Target, the C-terminal domain-containing protein of sporulation initiation factor Spo0A from Eubacteriales: MDAEKYIVTKAMLQLGFTPGYNGFFFLRDAVLTTLRDPETLTLITKLIYAPLAKAYGTTAENIEKSIRKAASAVWNRNGGSEKTIAVLNSEYKYSDARPENRELISLICRFVEQAGETFDTDIRSRV

Starting design, a helical minibinder of 91 residues: MSLKELFSEMEDVFVELMLEVDENQDKLSEEIYEKFSELQKEFKDLFDEFVDLQSEDGDDDDAYVLREKMEEFIEKMRKLIEEVKKEAKNN

Co-folded model of the target and the binder:
Amino acid sequence: MDAEKYIVTKAMLQLGFTPGYNGFFFLRDAVLTTLRDPETLTLITKLIYAPLAKAYGTTAENIEKSIRKAASAVWNRNGGSEKTIAVLNSEYKYSDARPENRELISLICRFVEQAGETFDTDIRSRV
Amino acid sequence: MSLKELFSEMEDVFVELMLEVDENQDKLSEEIYEKFSELQKEFKDLFDEFVDLQSEDGDDDDAYVLREKMEEFIEKMRKLIEEVKKEAKNN
Repeated sequence: MDAEKYIVTKAMLQLGFTPGYNGFFFLRDAVLTTLRDPETLTLITKLIYAPLAKAYGTTAENIEKSIRKAASAVWNRNGGSEKTIAVLNSEYKYSDARPENRELISLICRFVEQAGETFDTDIRSRV
Repeated sequence: MSLKELFSEMEDVFVELMLEVDENQDKLSEEIYEKFSELQKEFKDLFDEFVDLQSEDGDDDDAYVLREKMEEFIEKMRKLIEEVKKEAKNN
């Protein structure tokens, strides 16, 4: 079991994503790719969607669309899951509008980096 | 075990379940996916209940009920993890 996959998956659950959509796993892998090489996000279709499409036996268009649907499920489910996101991600500005995929991936990477810095015991040491 | 520690365990077991399903996608029956879908919904409900309880600060009766729900849910997830591993071996 890959430790990076574990951390990213847990972070995505904390942000309100659920694996009921194939886009969950595509997004997780896009985040992993970006964490390993942030410059891949600057050419998202060529350096993220296309390689994922090859790995999953699908198209870059389907990768993009599936990620967008997974994000829409979070932002549309109940007015944007304000309570859950606010509690777990108080350092990020909440928006009524769903971020585009590139911004979403960047947001998750930042959240994961904070989680990685704090997964030692931080949640146990909070009030 | 504190309620916060139990919630962390619930999260960890759910992540383990998700990873087992992900690693074996092409080997699992539709029945497993239906059970997984139901547990995803239950996880979300318990997650929200925990968050609500933390923001209200310490109703002992509500914490006790939530603890029981989380413990039962953890066992459901562990059973499904075992089913996933068993079915993956058979396929």

The site on the target includes a helix bearing Lys5, Tyr6, Thr9, Lys10, Leu13 and Gln14, the following loop from Gly16 to Gly20, and a helix with Phe24, Phe25 and Arg28. A further stretch, from Arg77 to Tyr94, lies alongside. All structures and outcomes here come from computation, and none has been measured. The starting design, which serves as the first lead, has no reliably predicted binding mode.

## Step 1: position 68

Binder glutamate 68 to lysine reverses a charge on helix 3, with no known contacts to begin from. The variant ranks about level with the start, which remains the current lead. Lys68 finds no consistent partner on the target, probably because it lies away from the interface.

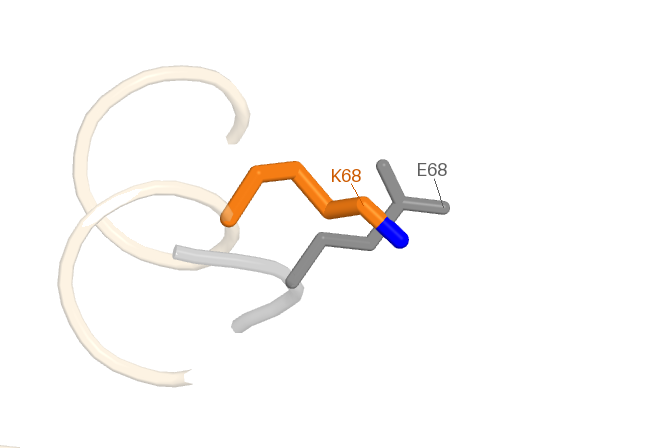
Binder glutamate 68 to lysine, with the old side chain gray and the new one orange; target residues, blue in these close-ups, are too distant to be drawn here. The close-ups each come from a single predicted structure, whose polar contacts are dashed; only those that persist from model to model count as bonds in the text.

## Step 2: position 19

Binder leucine 19 to alanine shortens a helix 1 side chain whose contacts cannot yet be assigned. It underperforms in silico and is dropped. The placement stays uncertain, so a loss of useful nonpolar surface is only a guess.

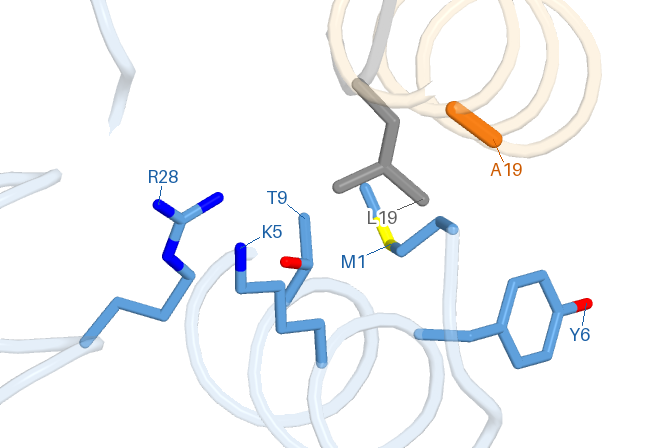
Binder leucine 19 to alanine, with target Met1, Lys5, Tyr6, Thr9 and Arg28.

## Step 3: position 40

On binder helix 2, glutamine 40 to isoleucine replaces a polar residue, also without assigned contacts. Predicted affinity is higher, and this becomes the current lead. The binder now docks in a defined way, with Ile40 against target Pro19. A branched hydrocarbon plausibly suits the nonpolar proline ring better than an amide does.

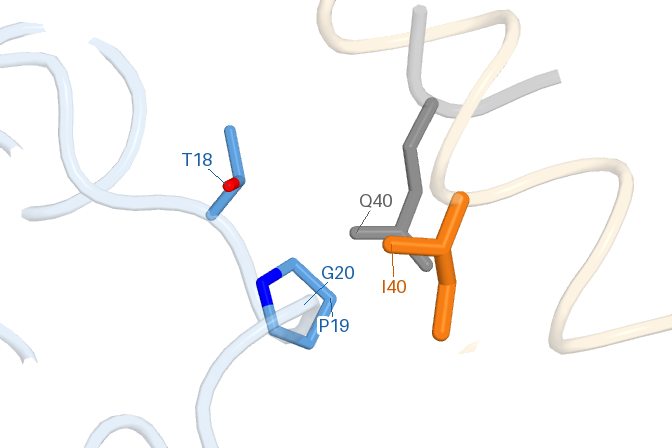
Binder glutamine 40 to isoleucine, with target Thr18, Pro19 and Gly20.

## Step 4: position 40

Binder isoleucine 40 to phenylalanine puts an aromatic ring at the contact with target Pro19. The variant ranks worse, so Ile40 stays. The docking becomes uncertain again, suggesting that shape matters here as well as hydrophobicity.

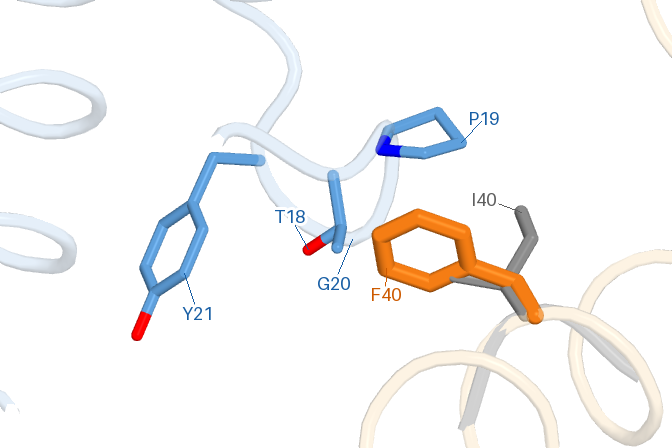
Binder isoleucine 40 to phenylalanine, overlaid on the earlier design's pose, with target Thr18, Pro19, Gly20 and Tyr21.

## Step 5: position 15

Binder valine 15 to leucine lengthens a helix 1 residue that rests against target Tyr6, Thr9 and Lys10. The mutation is predicted to destabilize the complex severely and is discarded. No dependable arrangement remains; the two helices probably approach too closely to admit a longer side chain.

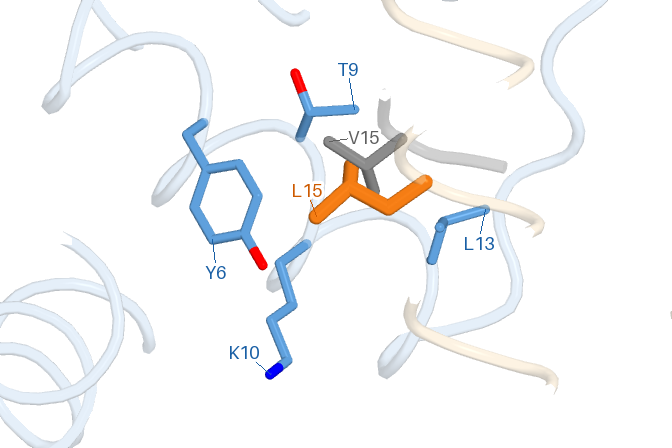
Binder valine 15 to leucine, with target Tyr6, Thr9, Lys10 and Leu13.

## Step 6: positions 12 and 51

Two binder mutations come together: aspartate 12 to serine and valine 51 to serine. Asp12 hydrogen-bonds to target Tyr6 and forms a salt bridge with Lys10, while Val51, on helix 2, lies against target Lys83, Thr84 and Val87. Predicted affinity is lower, and the current lead is unchanged.

Ser12 keeps the hydrogen bond but loses the salt bridge, and Ser51 only grazes target Lys83. Binder Glu16 gains target Met1, but binder Phe50 leaves target Leu88, and binder Lys44 ends up near the like charge of target Arg77. Either mutation could be responsible.

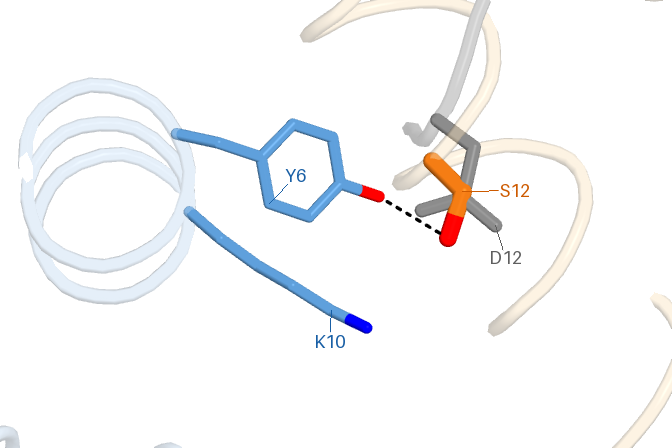
Binder aspartate 12 to serine, with target Tyr6 and Lys10.

## Step 7: positions 15 and 44

Binder valine 15 to alanine is paired with lysine 44 to glutamate. Val15 touches target Tyr6, Thr9 and Lys10, and Lys44, on helix 2, touches target Thr18. The pair outperforms the current lead in silico, and both mutations are carried forward.

Ala15 retains Tyr6, Glu44 adds a hydrogen bond to Thr18, and binder Leu19 reaches target Lys5. A small residue at 15 may let the helices settle together, and an acid at 44 may suit the neighborhood of target Arg77, but the contributions cannot be separated.

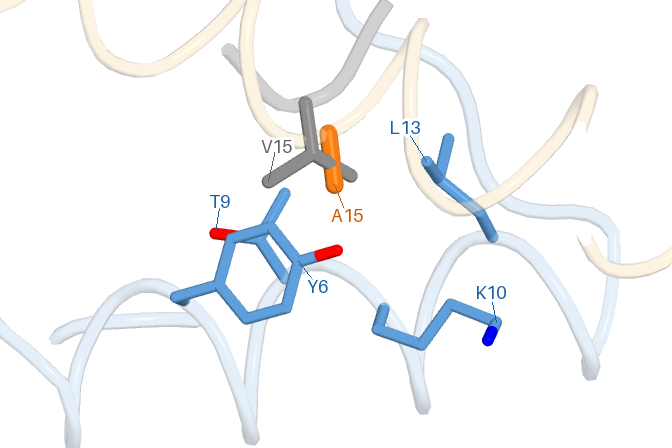
Binder valine 15 to alanine, with target Tyr6, Thr9, Lys10 and Leu13.

## Step 8: positions 36 and 47

On binder helix 2, phenylalanine 36 to tryptophan accompanies phenylalanine 47 to leucine. Phe36 sits on target Pro19, and Phe47 on target Gln14 and Gly16. The variant ranks far worse and is set aside. Its position on the target is unresolved. The larger indole may crowd Pro19, though Leu47 could also contribute.

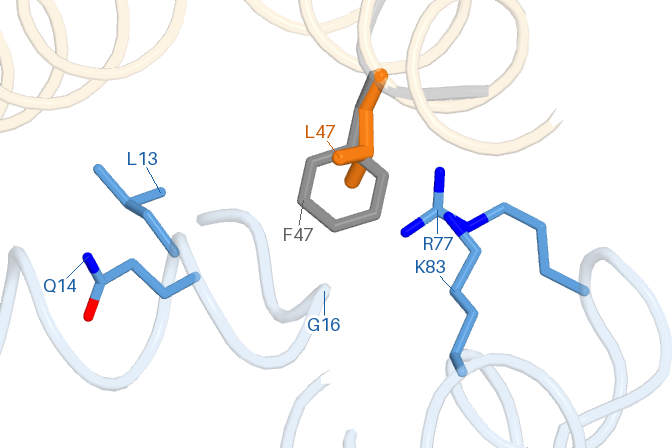
Binder phenylalanine 47 to leucine, overlaid on the earlier design's pose, with target Leu13, Gln14, Gly16, Arg77 and Lys83.

## Step 9: positions 19 and 47

This step combines binder leucine 19 to phenylalanine with phenylalanine 47 to methionine. Leu19 nestles among target Met1, Lys5 and Tyr6, and Phe47 meets target Gln14 and Gly16. Predicted affinity is much lower, and neither mutation is kept. With no trustworthy model of the complex, a poor fit of the rigid ring at 19 is just one possible cause.

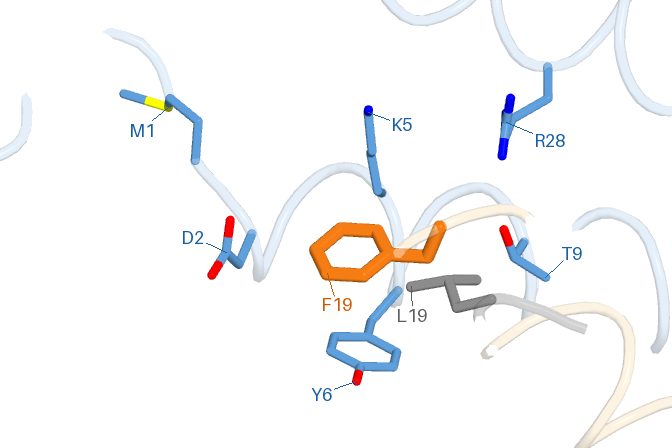
Binder leucine 19 to phenylalanine, with target Met1, Asp2, Lys5, Tyr6, Thr9 and Arg28.

## Step 10: positions 11, 12 and 22

Binder helix 1 receives glutamate 11 to aspartate, aspartate 12 to glutamate and aspartate 22 to asparagine. On the target, Glu11 touches Gln14, Asp12 bonds to Tyr6 and Lys10, and Asp22 forms a salt bridge with Arg28. The trio underperforms badly in silico, leaving the current lead in place.

The binder no longer settles into a clear orientation. Asn22 lacks the charge for a salt bridge and the other two acids change their reach, so several explanations are open.

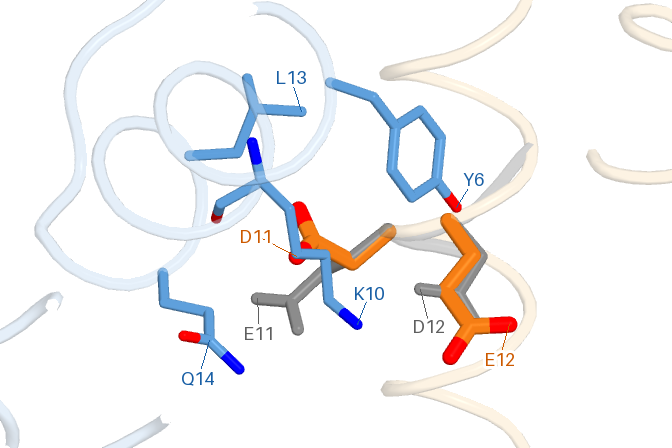
Binder glutamate 11 to aspartate and aspartate 12 to glutamate, overlaid on the earlier design's pose, with target Tyr6, Lys10, Leu13 and Gln14.

## Step 11: position 47

Binder phenylalanine 47 to threonine removes the ring that covers target Gln14 and Gly16. Predicted affinity is essentially unchanged, and the current lead keeps Phe47. Thr47 just brushes target Arg77, while binder Glu44 gains a backbone hydrogen bond with that arginine, perhaps in compensation. The ring appears dispensable, which directs suspicion in steps 8 and 9 toward Trp36 and Phe19 without proving the case.

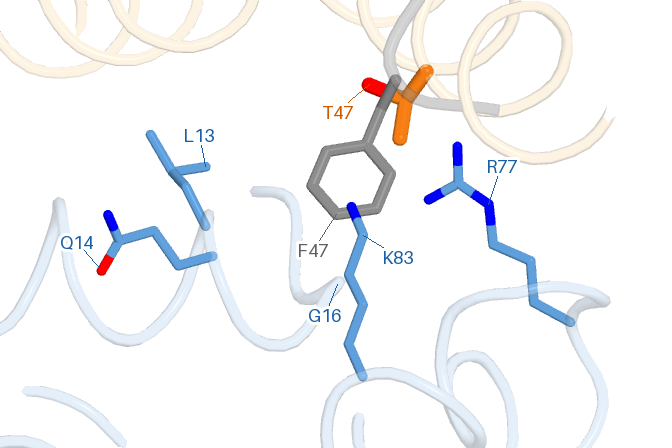
Binder phenylalanine 47 to threonine, with target Leu13, Gln14, Gly16, Arg77 and Lys83.

## Step 12: positions 12, 22 and 51

The binder mutations are aspartate 12 to asparagine, aspartate 22 to glutamate and valine 51 to phenylalanine. Asp12 engages target Tyr6 and Lys10, Asp22 pairs with target Arg28, and Val51 by now has only marginal contact with target Lys83. Together they are predicted to stabilize the complex, and the variant becomes the current lead.

Asn12 makes a backbone hydrogen bond with Tyr6, and both hydrogen-bonds to and lies against Lys10. The longer Glu22 forms salt bridges with target Lys5 and Arg28 and touches Phe25. Phe51 spreads over target Lys83 and Val87. Greater reach at 22 and 51 is a plausible benefit, though no mutation is tested alone.

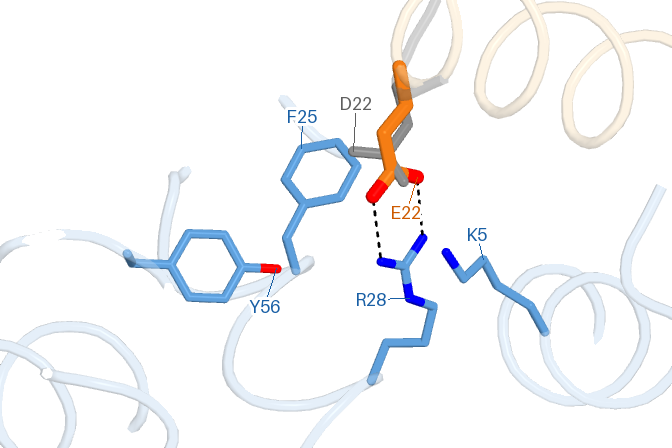
Binder aspartate 22 to glutamate, with target Lys5, Phe25, Arg28 and Tyr56.

## Step 13: positions 43, 47 and 51

Binder helix 2 takes phenylalanine 43 to tyrosine, phenylalanine 47 to tyrosine and phenylalanine 51 to leucine. On the target, these rings respectively contact Leu13 and Thr18, Gln14 and Gly16, and Lys83 and Val87. The variant ranks much the same as the current lead and is not adopted.

Tyr43 keeps its partners, Tyr47 adds hydrogen bonds to the backbone of Gln14 and Gly16, and Leu51 holds only Lys83. New polar bonds may offset lost packing, or each change may matter little.

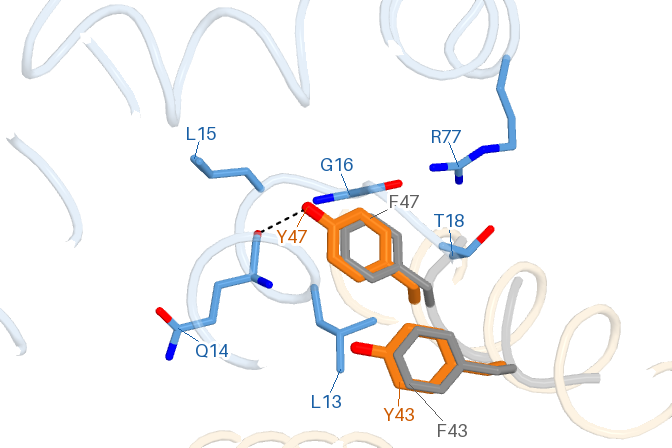
Binder phenylalanines 43 and 47 to tyrosine, with target Leu13, Gln14, Leu15, Gly16, Thr18 and Arg77.

## Step 14: positions 18, 19 and 40

Binder methionine 18 to isoleucine joins leucine 19 to threonine and isoleucine 40 to tyrosine. Met18, on helix 1, reaches among target Thr9, Leu13, Pro19, Phe24 and Phe25. Leu19 touches target Met1, Lys5 and Tyr6, and Ile40 touches Pro19. The combination ranks far worse and is rejected.

The prediction yields no firm binding mode. Isoleucine may fail to follow methionine into its pocket, threonine offers less nonpolar surface, and tyrosine repeats the aromatic shape disfavored in step 4. Any of these could contribute.

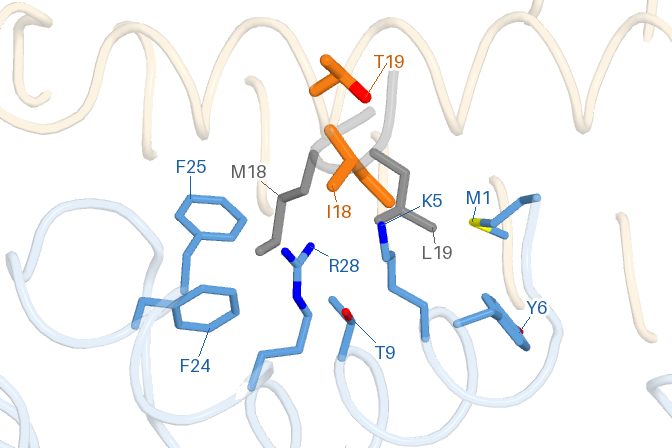
Binder methionine 18 to isoleucine and leucine 19 to threonine, with target Met1, Lys5, Tyr6, Thr9, Phe24, Phe25 and Arg28.

## Step 15: position 22

Binder glutamate 22 to phenylalanine replaces the acid that pairs with target Lys5 and Arg28 and touches Phe25. Predicted affinity is far lower, so Glu22 stays. The docking loses definition. The basic pair probably needs a negative partner more than Phe25 needs a neighboring ring, which also fits the result with Asn22 in step 10.

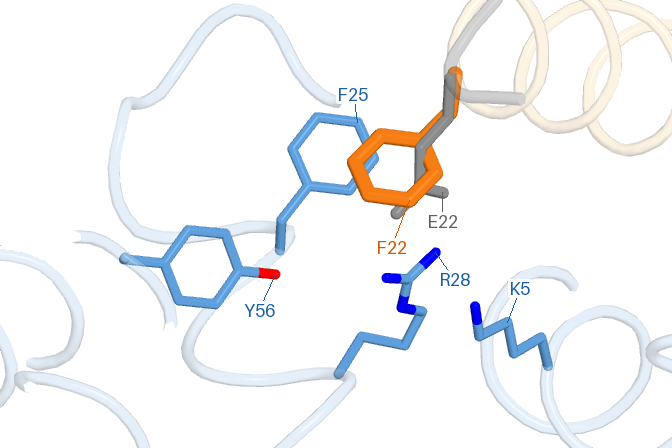
Binder glutamate 22 to phenylalanine, with target Lys5, Phe25, Arg28 and Tyr56.

## Step 16: position 11

Binder glutamate 11 to alanine trims a side chain that rests on target Gln14. The variant outperforms the current lead in silico by a wide margin and replaces it.

Ala11 fits against target Lys10 and Gln14. Binder Phe7 gains Gln14, binder Ser8 hydrogen-bonds to Lys10, and binder Phe47 shifts from Gln14 to target Leu15. The glutamate had no salt bridge, so removing its bulk and charge likely lets helix 1 seat more snugly.

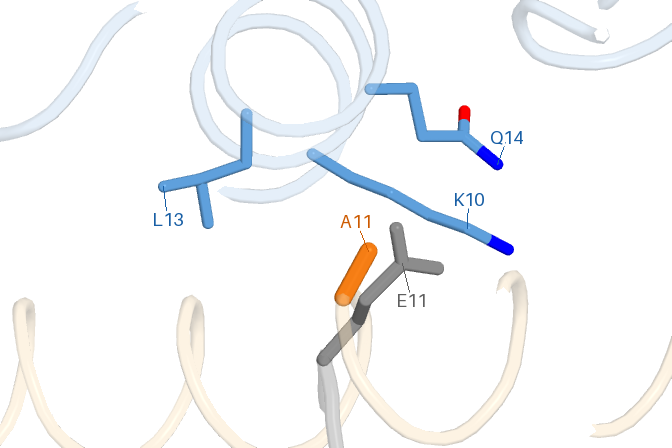
Binder glutamate 11 to alanine, with target Lys10, Leu13 and Gln14.

## The final design

The best design overall is the one from step 16: MSLKELFSEMANVFAELMLEVEENQDKLSEEIYEKFSELIKEFEDLFDEFFDLQSEDGDDDDAYVLREKMEEFIEKMRKLIEEVKKEAKNN

It carries Ala11, Asn12, Ala15, Glu22, Ile40, Glu44 and Phe51, ranks far better than the start, and has a confidently predicted interface.

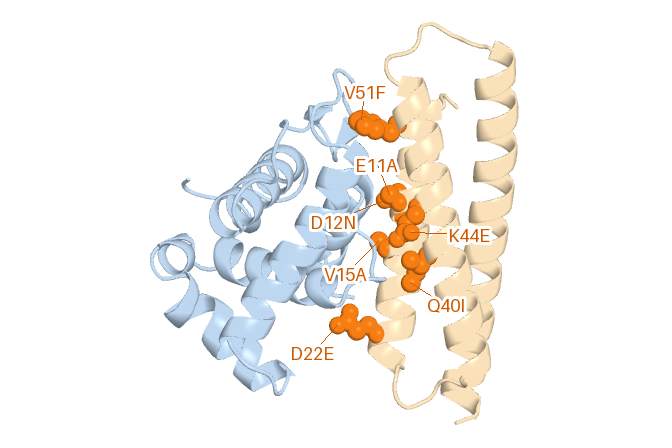
The final complex, with the target pale blue, the binder pale orange and the side chains that differ from the start as orange spheres.

## What this target wants

The predictions favor small residues where binder helix 1 meets the target's first helix: alanine at 11 and, on less direct evidence, at 15. Between them, binder Asn12 supplies hydrogen bonds to target Tyr6 and Lys10. Binder position 22 is best served by an acid that reaches both target Lys5 and Arg28.

The modelled nonpolar center places binder Phe14, Met18, Phe36, Ile40 and Phe43 around target Leu13 and Pro19, with binder Leu19 farther along at target Met1, Lys5 and Tyr6. Of these, only Ile40 is shown to help on its own. Binder Glu44 hydrogen-bonds to target Thr18, and binder Phe51 covers the area around target Lys83 and Ile85. Binder Lys4, Asp48 and Asp52 add untested salt bridges to target Glu91, Arg77 and Lys83, respectively. Binder position 47 tolerates threonine or, alongside other changes, tyrosine.

In the binder, the predictions argue against glutamate at 11, leucine at 15, alanine at 19, and phenylalanine at 22 or 40. Replacing Met18 or enlarging Phe36 also looks risky, although both are tried only in combination with other mutations.